# Fitting a nanobody to a VapC toxin

The site on this target, a type II toxin-antitoxin system VapC family toxin from Pseudomonadota, mixes oily side chains with acidic ones. A binder has to cover the first kind without stripping water from the second and leaving their charges unpartnered. Every structure and binding effect here is computed, not measured, however plausible it seems.

Target sequence: MIVLDTHALLWWVNGDSQLSQSALETIEHELLADDGEILISAISAWEIALLVEKERLTLSMAIDDWLDTVEEIEGVRIVAVDAATAVESTRLPESSTKTRQIG

Starting nanobody (VHH): QVQLQESGGGLVQAGGSLRLSCAASGITFSNVYLAWYRQTPGKQRERIAIISPRGVTNYVDSVKGRFTISRDDAKNTMYLQMNSLIPEDTAVYYCNLIRLNVPPLGVFWGRGTQVTVSS

Structure prediction before any mutation:
């Protein structure tokens, strides 16, 4: 089980090279596993919707369709936020942001 | 537009073999995940095999050692070799394609092909 933050989700789904190779391999391992789980906080879904509404982010489809498509991927779930889930999303090892390069 | 077409299904005796194919049009198999699912009436669709863009595979325990997923990216075709078939393998088999690295994001399904294993 892994938790993706907002940037990791966007980079993974878009094939963006800002996602580190280690983070990609970790996500892929969960995706291929029979009982693998990739969790996305509902806060991340909200953040994406806000960025699209403010024209800070452009998606290839309508936000509702984009989120539905992400949840169609086997093992991917958007979950309600609690404190433990929010903290764990900052601890994805090898997760890569512009300011948090790992690898 | 992406279209997936399964073939190779049919009626087979227990202990027999079938090879399913899934041909794609409107997309190349570059950087896509491919999977086989199956569904019996009244039950949820189950992923039974998956293959990554780099050829890494995984299988559910019920088919391990009997079924083999493969891909021929030059032909935009995925395969499922099914050996040692048992009546419990009777289902509609669907191919599935996940495109992540080329916008737009997409999860695509075939229409399914029936496999019936008689005892």
């Amino acid at each position: 089980m892994i938790v993706l933050d907002t940037h990791a989700l966007l980079w993974w789904v878009n094939g963006d090279s800002q996602l580190s190779q280690s983070a990609l391999e970790t996500i892929e391992h969960e995706l291929l596993a029979d009982d693998g789980e990739i969790l996305i906080s509902a806060i991340s879904a909200w953040e994406i919707a806000l960025l699209v509404e403010k024209e800070r982010l452009t998606l290839s489809m309508a936000i509702d369709d984009w989120l539905d498509t992400v949840e169609e991927i086997e093992g991917v779930r958007i979950v309600a936020v609690d404190a433990a889930t929010a903290v764990e999303s900052t601890r994805l090892p090898e997760s890569s942001t512009k300011t948090r390069q790992i690898g | 537009q992406v279209q997936l077409q399964e073939s190779g299904g049919g009626l087979v005796q227990a202990g027999g073999s079938l090879r399913l194919s899934c041909a794609a049009s409107g997309i190349t198999f570059s950087n896509v995940y491919l999977a086989w699912y199956r569904q019996t009436p009244g039950k949820q669709r189950e992923r039974i095999a998956i293959i990554s863009p780099r050829g890494v595979t995984n299988y559910v325990d019920s088919v391990k050692g009997r079924f083999t997923i493969s891909r021929d990216d030059a032909k935009n075709t995925m395969y499922l070799q099914m050996n040692s078939l048992i009546p419990e393998d009777t289902a509609v088999y669907y191919c599935n394609l996940i495109r992540l690295n080329v916008p737009p994001l997409g999860v695509f399904w075939g229409r399914g092909t029936q496999v019936t294993v008689s005892s």

Numbering is sequential along each chain and follows no antibody scheme. Each mutant is made from the baseline, the best design so far, and compared with it.

## Mutant 1

Problem: The swap is L to H at position 105 in CDR3, where leucine rests against target V13, T69 and V70. How does predicted binding compare with the baseline?

Solution: It is predicted to be worse. Histidine hydrogen bonds to target S60 instead, and binder N101 leaves target G15. The polar bond probably cannot repay the lost hydrophobic packing.

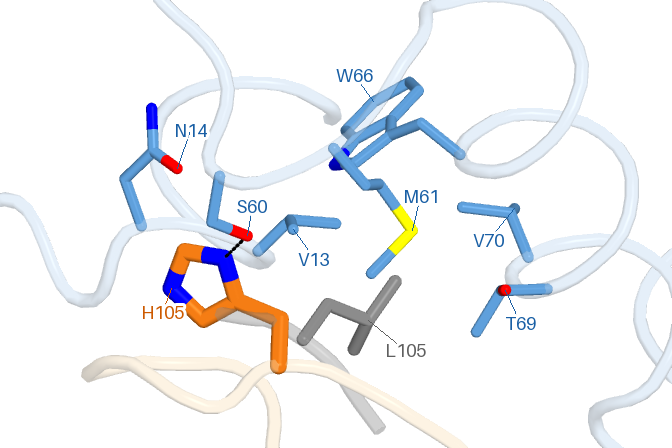
L to H at position 105, with the old side chain gray, the new one orange, and target residues including V13, S60 and T69 blue. In every panel, a dashed line is a polar contact in that particular model; the text goes by what most predictions agree on, which may be fewer bonds.

## Mutant 2

Problem: CDR2 takes S to H at position 52 and N to F at position 58. Both original residues touch target L32, and the asparagine hydrogen bonds to its backbone and to target D34. Which way does predicted binding move?

Solution: Sharply downward in the prediction. No reliable bound arrangement emerges, so contacts cannot explain the result. Crowding and lost hydrogen bonds are both possible.

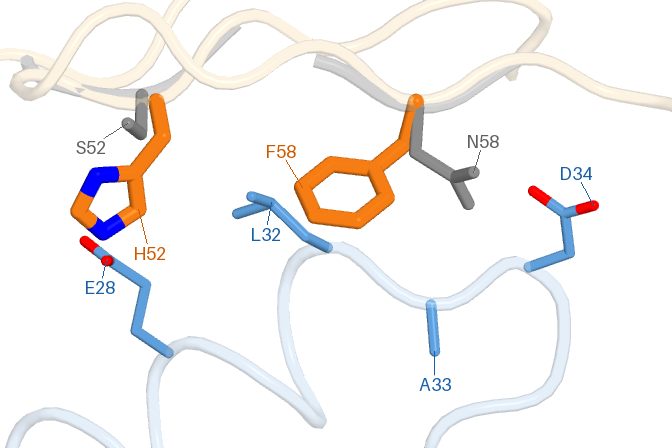
S to H at position 52 and N to F at position 58, overlaid on the earlier pose near target E28, L32 and D34.

## Mutant 3

Problem: The swap is Y to L at position 33 in CDR1. Tyrosine lies against target E28, L31 and L32 and hydrogen bonds to E28. Is modelled binding tighter or looser?

Solution: Modelled binding is looser. Leucine only grazes target L31, apparently lacking both the ring's reach and the hydroxyl that partners the acid.

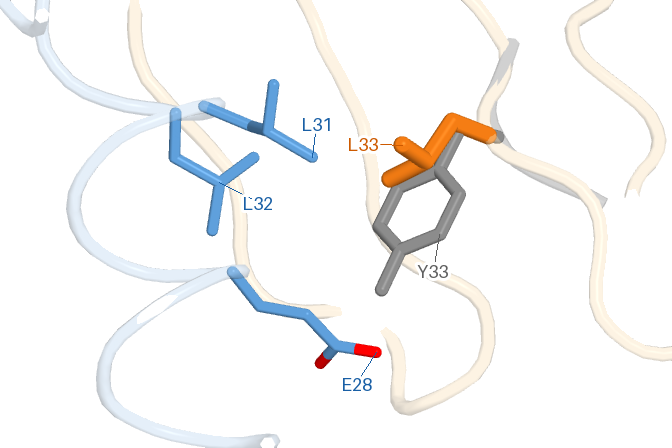
Y to L at position 33, beside target E28, L31 and L32.

## Mutant 4

Problem: Binder V107 in CDR3 leans on target E72. Does V to W at position 107 make the binder less effective in the model?

Solution: Yes, it is predicted to be far less effective. The mutant cannot be placed with confidence, so its contacts are unknown. The indole may simply be too large here.

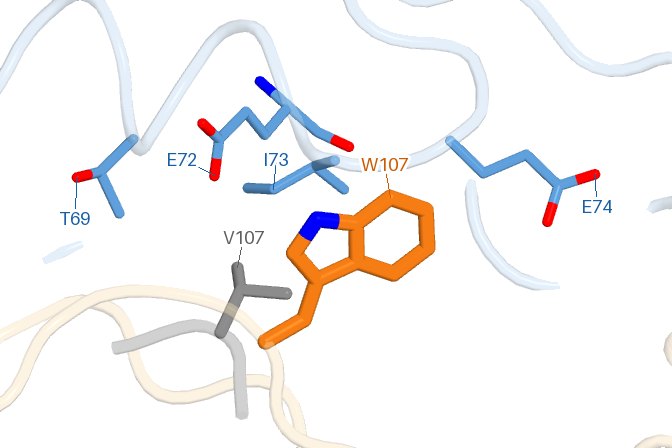
V to W at position 107, near target E72, I73 and E74.

## Mutant 5

Problem: L to N at position 105 replaces the CDR3 leucine that meets target V13, T69 and V70. How does the mutant compare with the baseline?

Solution: It is predicted to bind worse. Asparagine hydrogen bonds to target S60 and touches M61, while binder R54 and L100 gain contact with target L24 and I73, respectively. These additions seem worth less than leucine's nonpolar fit.

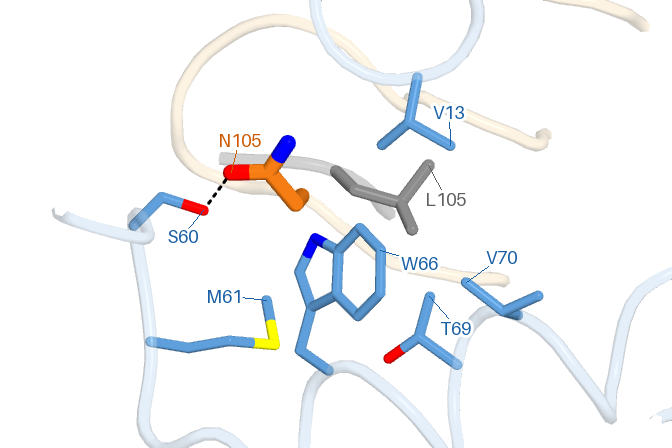
L to N at position 105, among target V13, S60, M61 and T69.

## Mutant 6

Problem: Binder I50 in CDR2 sits against target L32. For I to D at position 50, what is the direction of any predicted change?

Solution: Steeply downward: predicted binding deteriorates, and there is no trustworthy pose to inspect. Burying a carboxylate against leucine, on an already acidic surface, would plausibly be costly.

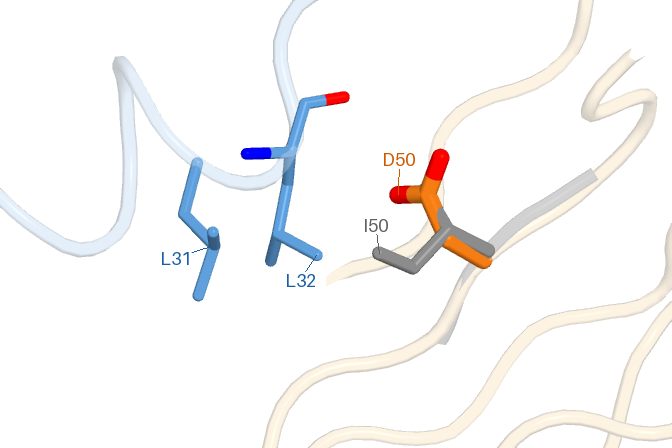
I to D at position 50, beside target L31 and L32.

## Mutant 7

Problem: Y to N at position 33 comes with S to T at position 52. The CDR1 tyrosine engages target E28, L31 and L32, and the CDR2 serine touches L32. Should this mutant bind more tightly or more loosely?

Solution: Much more loosely, by prediction. Asparagine merely brushes target L31, while threonine meets E28 and L32. Among other shifts, binder R47 loses its hydrogen bonds to the backbone of target L32 and A33. Mutant 3 makes tyrosine's loss a likely contributor, but threonine's share is unknown.

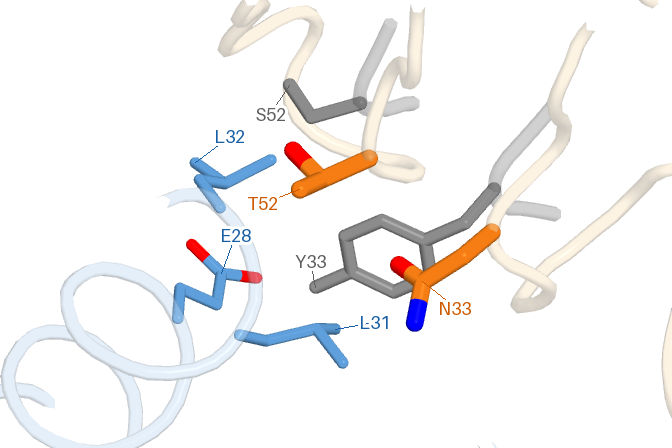
Y to N at position 33 and S to T at position 52, with target E28, L31 and L32.

## Mutant 8

Problem: Binder Y59 in CDR2 makes only glancing contact with target D34. Does Y to S at position 59 render the binder less effective?

Solution: No, it is predicted to be more effective, and this mutant becomes the baseline. Serine also just skims target D34, so the contacts do not explain the gain.

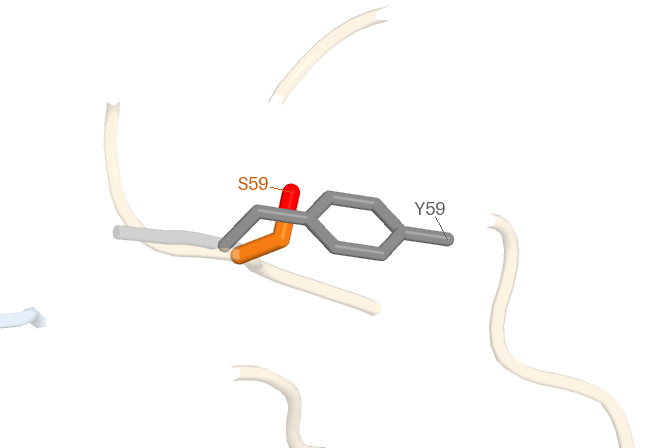
Y to S at position 59, with no target residue near enough to draw.

## Mutant 9

Problem: CDR2 takes S to F at position 52 and N to K at position 58. Both old residues contact target L32, with asparagine hydrogen bonding to its backbone and to target D34. How does predicted binding compare?

Solution: It is predicted to be far worse. Phenylalanine meets target E28 and L32, while lysine touches L32 without asparagine's hydrogen bonds. Binder Y33 loses target L32, and binder R47 releases the backbone of target L32 and A33. The combined bulk may pry this region apart.

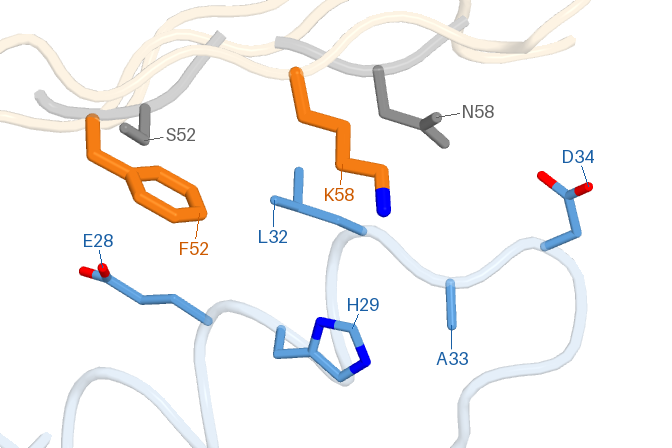
S to F at position 52 and N to K at position 58, near target E28, L32 and D34.

## Mutant 10

Problem: Y to R at position 33 replaces the CDR1 ring that covers target E28, L31 and L32. Which way does computed binding go?

Solution: Computed binding falls a long way, with no dependable pose. Arginine could in principle pair with target E28, but it is probably a poor substitute for an aromatic ring against the leucines.

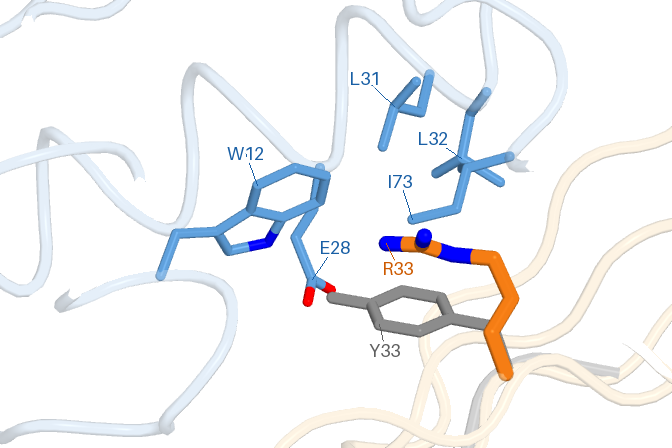
Y to R at position 33, with target residues including E28, L31 and L32.

## Mutant 11

Problem: CDR3 takes I to L at position 98 and P to R at position 103. Isoleucine contacts target I73, and proline contacts target S60. Is predicted binding tighter or looser?

Solution: It is predicted to be tighter, and both swaps join the baseline. Leucine reaches target L31 as well as I73, while arginine hardly meets S60. Binder R47 gains target E74, though binder N58 and L100 lose packing against target L32 and V13, respectively. Better hydrophobic fit or a loop freed from proline could be responsible, since neither swap is tested alone.

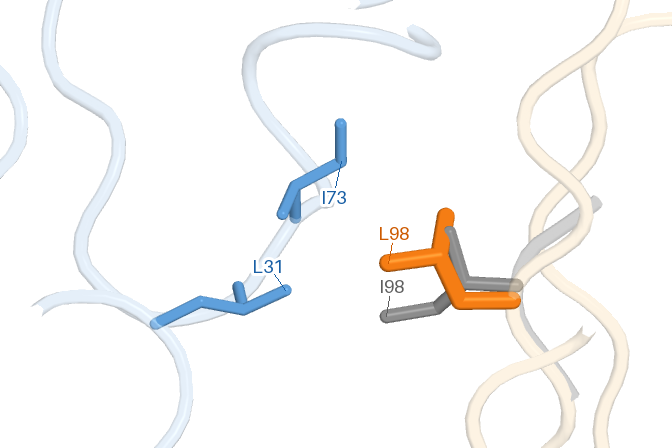
I to L at position 98, beside target L31 and I73.

## Mutant 12

Problem: CDR2 takes I to Y at position 50 and S to E at position 59. Isoleucine presses on target L32, and serine skims target D34. Is the binder less effective?

Solution: Yes, much less so in the prediction. Tyrosine still touches target L32, and glutamate finds no lasting partner. Binder N58 and L100 regain their packing, but binder Y33 loses target L32, and binder R47 loses the backbone of target L32 and A33. The larger ring may displace its neighbours, and the acidic target may repel the glutamate.

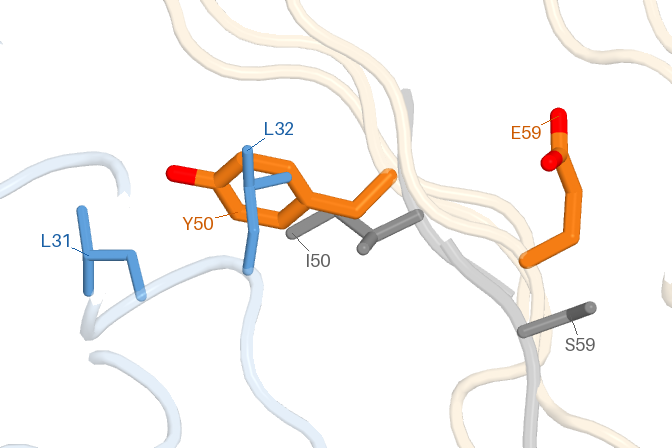
I to Y at position 50 and S to E at position 59, with target L31 and L32.

## Mutant 13

Problem: Binder L105 in CDR3 now nestles against target V13, W66 and T69. Following L to K at position 105, how does the mutant compare with the baseline?

Solution: It is predicted to bind far worse. Lysine scarcely reaches target T69, and binder L98 loses target L31, although binder N58 regains packing against target L32. A charged tip appears ill suited to this largely nonpolar patch.

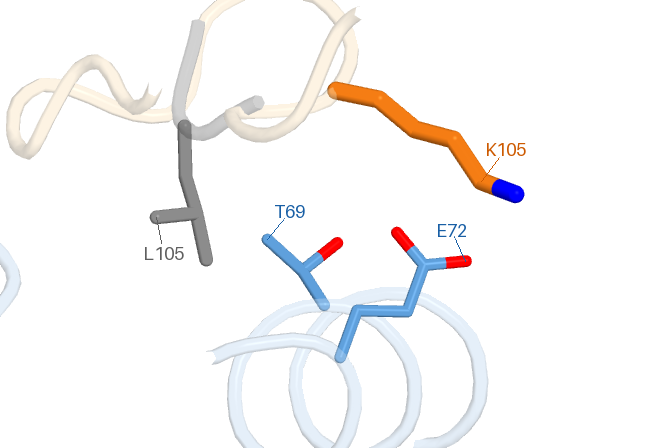
L to K at position 105, with the old binder overlaid on the new pose near target T69 and E72.

## Mutant 14

Problem: Y to I at position 33 accompanies N to V at position 58. The CDR1 tyrosine covers target L31 and L32 and hydrogen bonds to E28; the CDR2 asparagine bonds to target D34 and the L32 backbone. In which direction does predicted binding shift?

Solution: Far downward, the model predicts. Isoleucine only grazes target L31, and valine rests on L32 without hydrogen bonding. Binder R47 and L98 also lose packing. Greasy side chains alone seem unable to satisfy this partly polar surface.

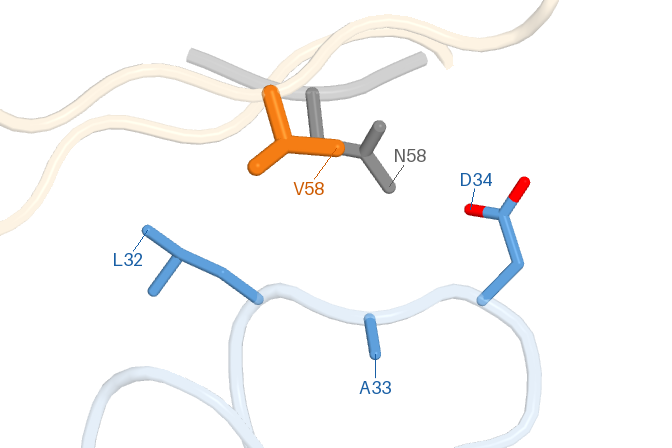
N to V at position 58, beside target L32, A33 and D34.

## Mutant 15

Problem: L to Y at position 105 replaces the CDR3 leucine lying against target V13, W66 and T69. Is the modelled hold tighter or looser?

Solution: The modelled hold is looser. Tyrosine settles against target S60 and M61 instead, while binder L100 and N101 pick up target V13 and N14, respectively. The ring probably does not fit leucine's spot, suggesting that shape matters too.

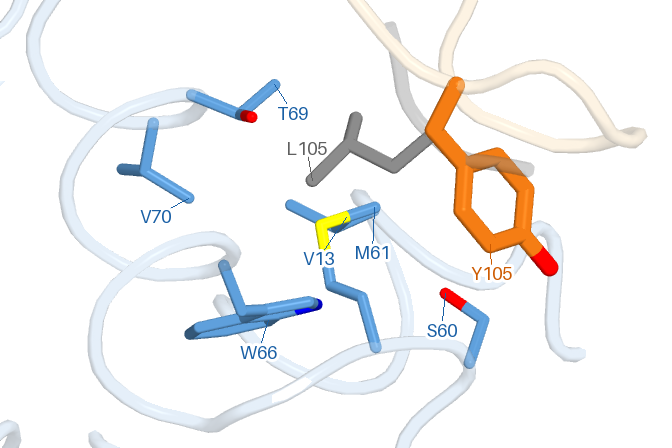
L to Y at position 105, among target V13, S60, M61 and W66.

## Mutant 16

Problem: CDR3 takes V to A at position 102 and L to R at position 105. Valine has no consistent partner, while leucine touches target V13, W66 and T69. Do the swaps make the binder less effective?

Solution: Yes, predicted binding is far weaker. Alanine remains unengaged. Arginine hydrogen bonds to target S60 and the V13 backbone, while binder N101 loses its own backbone bond to target V13. Given mutant 13, the charge at position 105 is the likelier culprit.

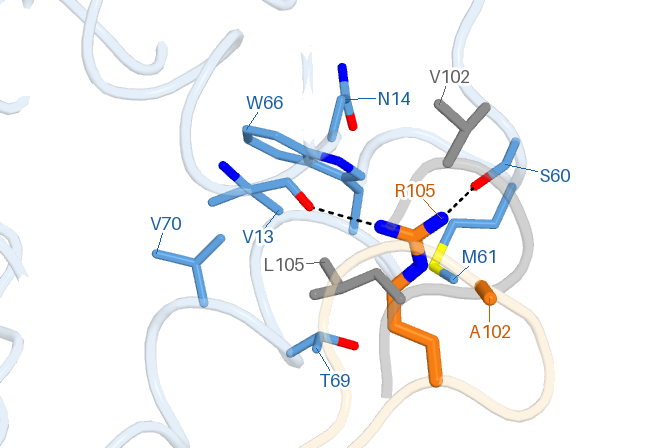
V to A at position 102 and L to R at position 105, near target V13, S60 and W66.

## Mutant 17

Problem: Binder P104 in CDR3 lightly brushes target S60. After P to N at position 104, how does predicted binding compare?

Solution: It is predicted to be better, and the swap enters the baseline. Asparagine hydrogen bonds to target S60. Binder N58, L100 and V102 gain packing against target L32, V13 and L57, respectively, while binder L98 loses target L31 and binder L105 loses target V13. A partner for the serine hydroxyl and a more flexible loop may both help.

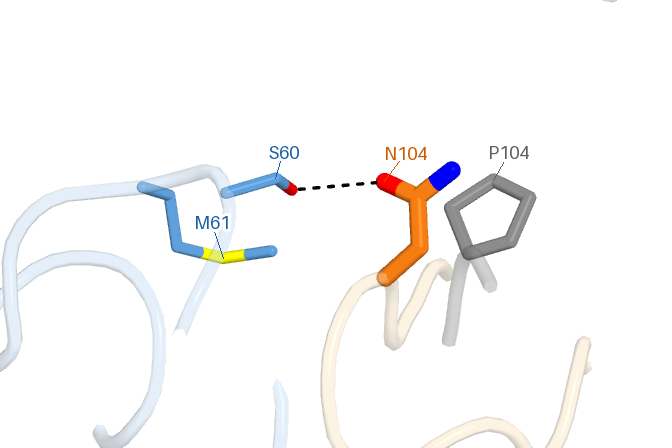
P to N at position 104, beside target S60 and M61.

## Mutant 18

Problem: Binder L98 in CDR3 contacts target I73. For L to F at position 98, which way does computed binding move?

Solution: Downward: computed binding deteriorates greatly. Phenylalanine touches target L31 and I73, but binder R103 loses its packing against target L59 and its backbone's hydrogen bonds to target S60. Extra bulk at the loop's base may pull its tip out of place.

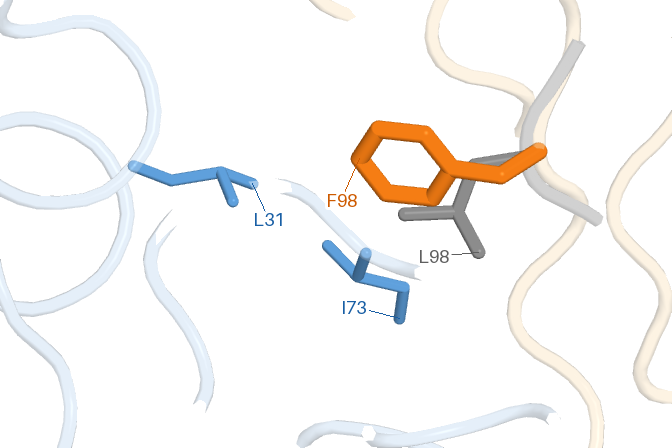
L to F at position 98, beside target L31 and I73.

## Mutant 19

Problem: Binder T57 in CDR2 makes marginal contact with target L32. With T to V at position 57, is predicted binding tighter or looser?

Solution: Neither; it is predicted to bind about as well, and the baseline keeps threonine. Valine is similar in size and just as marginal against target L32, which probably explains the tolerance.

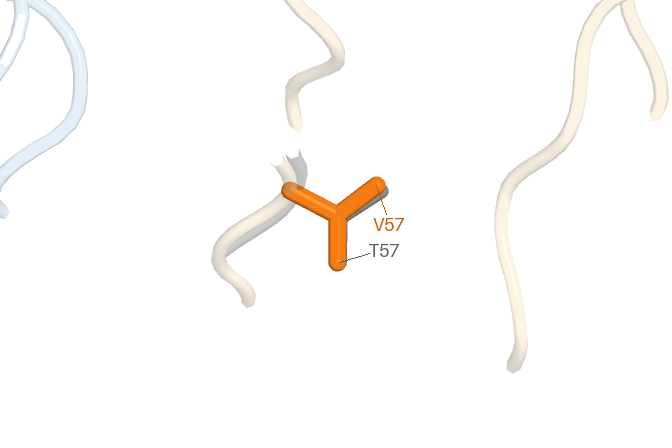
T to V at position 57, with no target residue near enough to draw.

## What this target wants

The best design overall is mutant 17: QVQLQESGGGLVQAGGSLRLSCAASGITFSNVYLAWYRQTPGKQRERIAIISPRGVTNSVDSVKGRFTISRDDAKNTMYLQMNSLIPEDTAVYYCNLLRLNVRNLGVFWGRGTQVTVSS

It carries Y to S at position 59, I to L at position 98, P to R at position 103 and P to N at position 104. It is predicted to bind far better than the starting nanobody, with a confidently modelled interface.

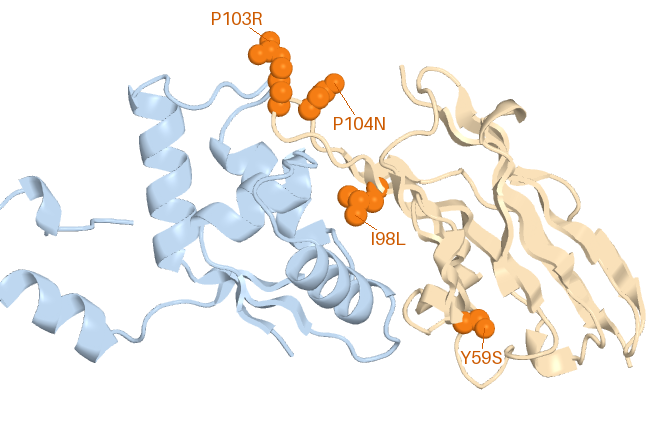
The final complex, with the target pale blue, the binder pale orange and side chains that differ from the start as orange spheres.

Around target L31 and L32, the predictions favor close packing edged with hydrogen bonds. Binder Y33 supplies a ring and a hydroxyl, I50 and V56 supply aliphatic surface, and S52 stays small. Binder R47 and N58 bond to the target backbone, while binder R54, N58 and Y37 partner target E28, D34 and E74, respectively.

In CDR3, they favor medium aliphatic side chains: binder L98 against target I73, binder L105 against target W66, T69 and V70, and binder V107 against target E72. Binder L100 and V102 cover target V13, while binder N104 and the backbone of binder R103 hydrogen bond to target S60 where the loop starts out with prolines.

The predictions argue against replacing binder Y33 or L105, putting charge at positions 50 or 105, and placing large rings at 98 or 107. Bulk at 50 or 52 and loss of asparagine at 58 also look unfavorable, though that evidence comes only from paired swaps.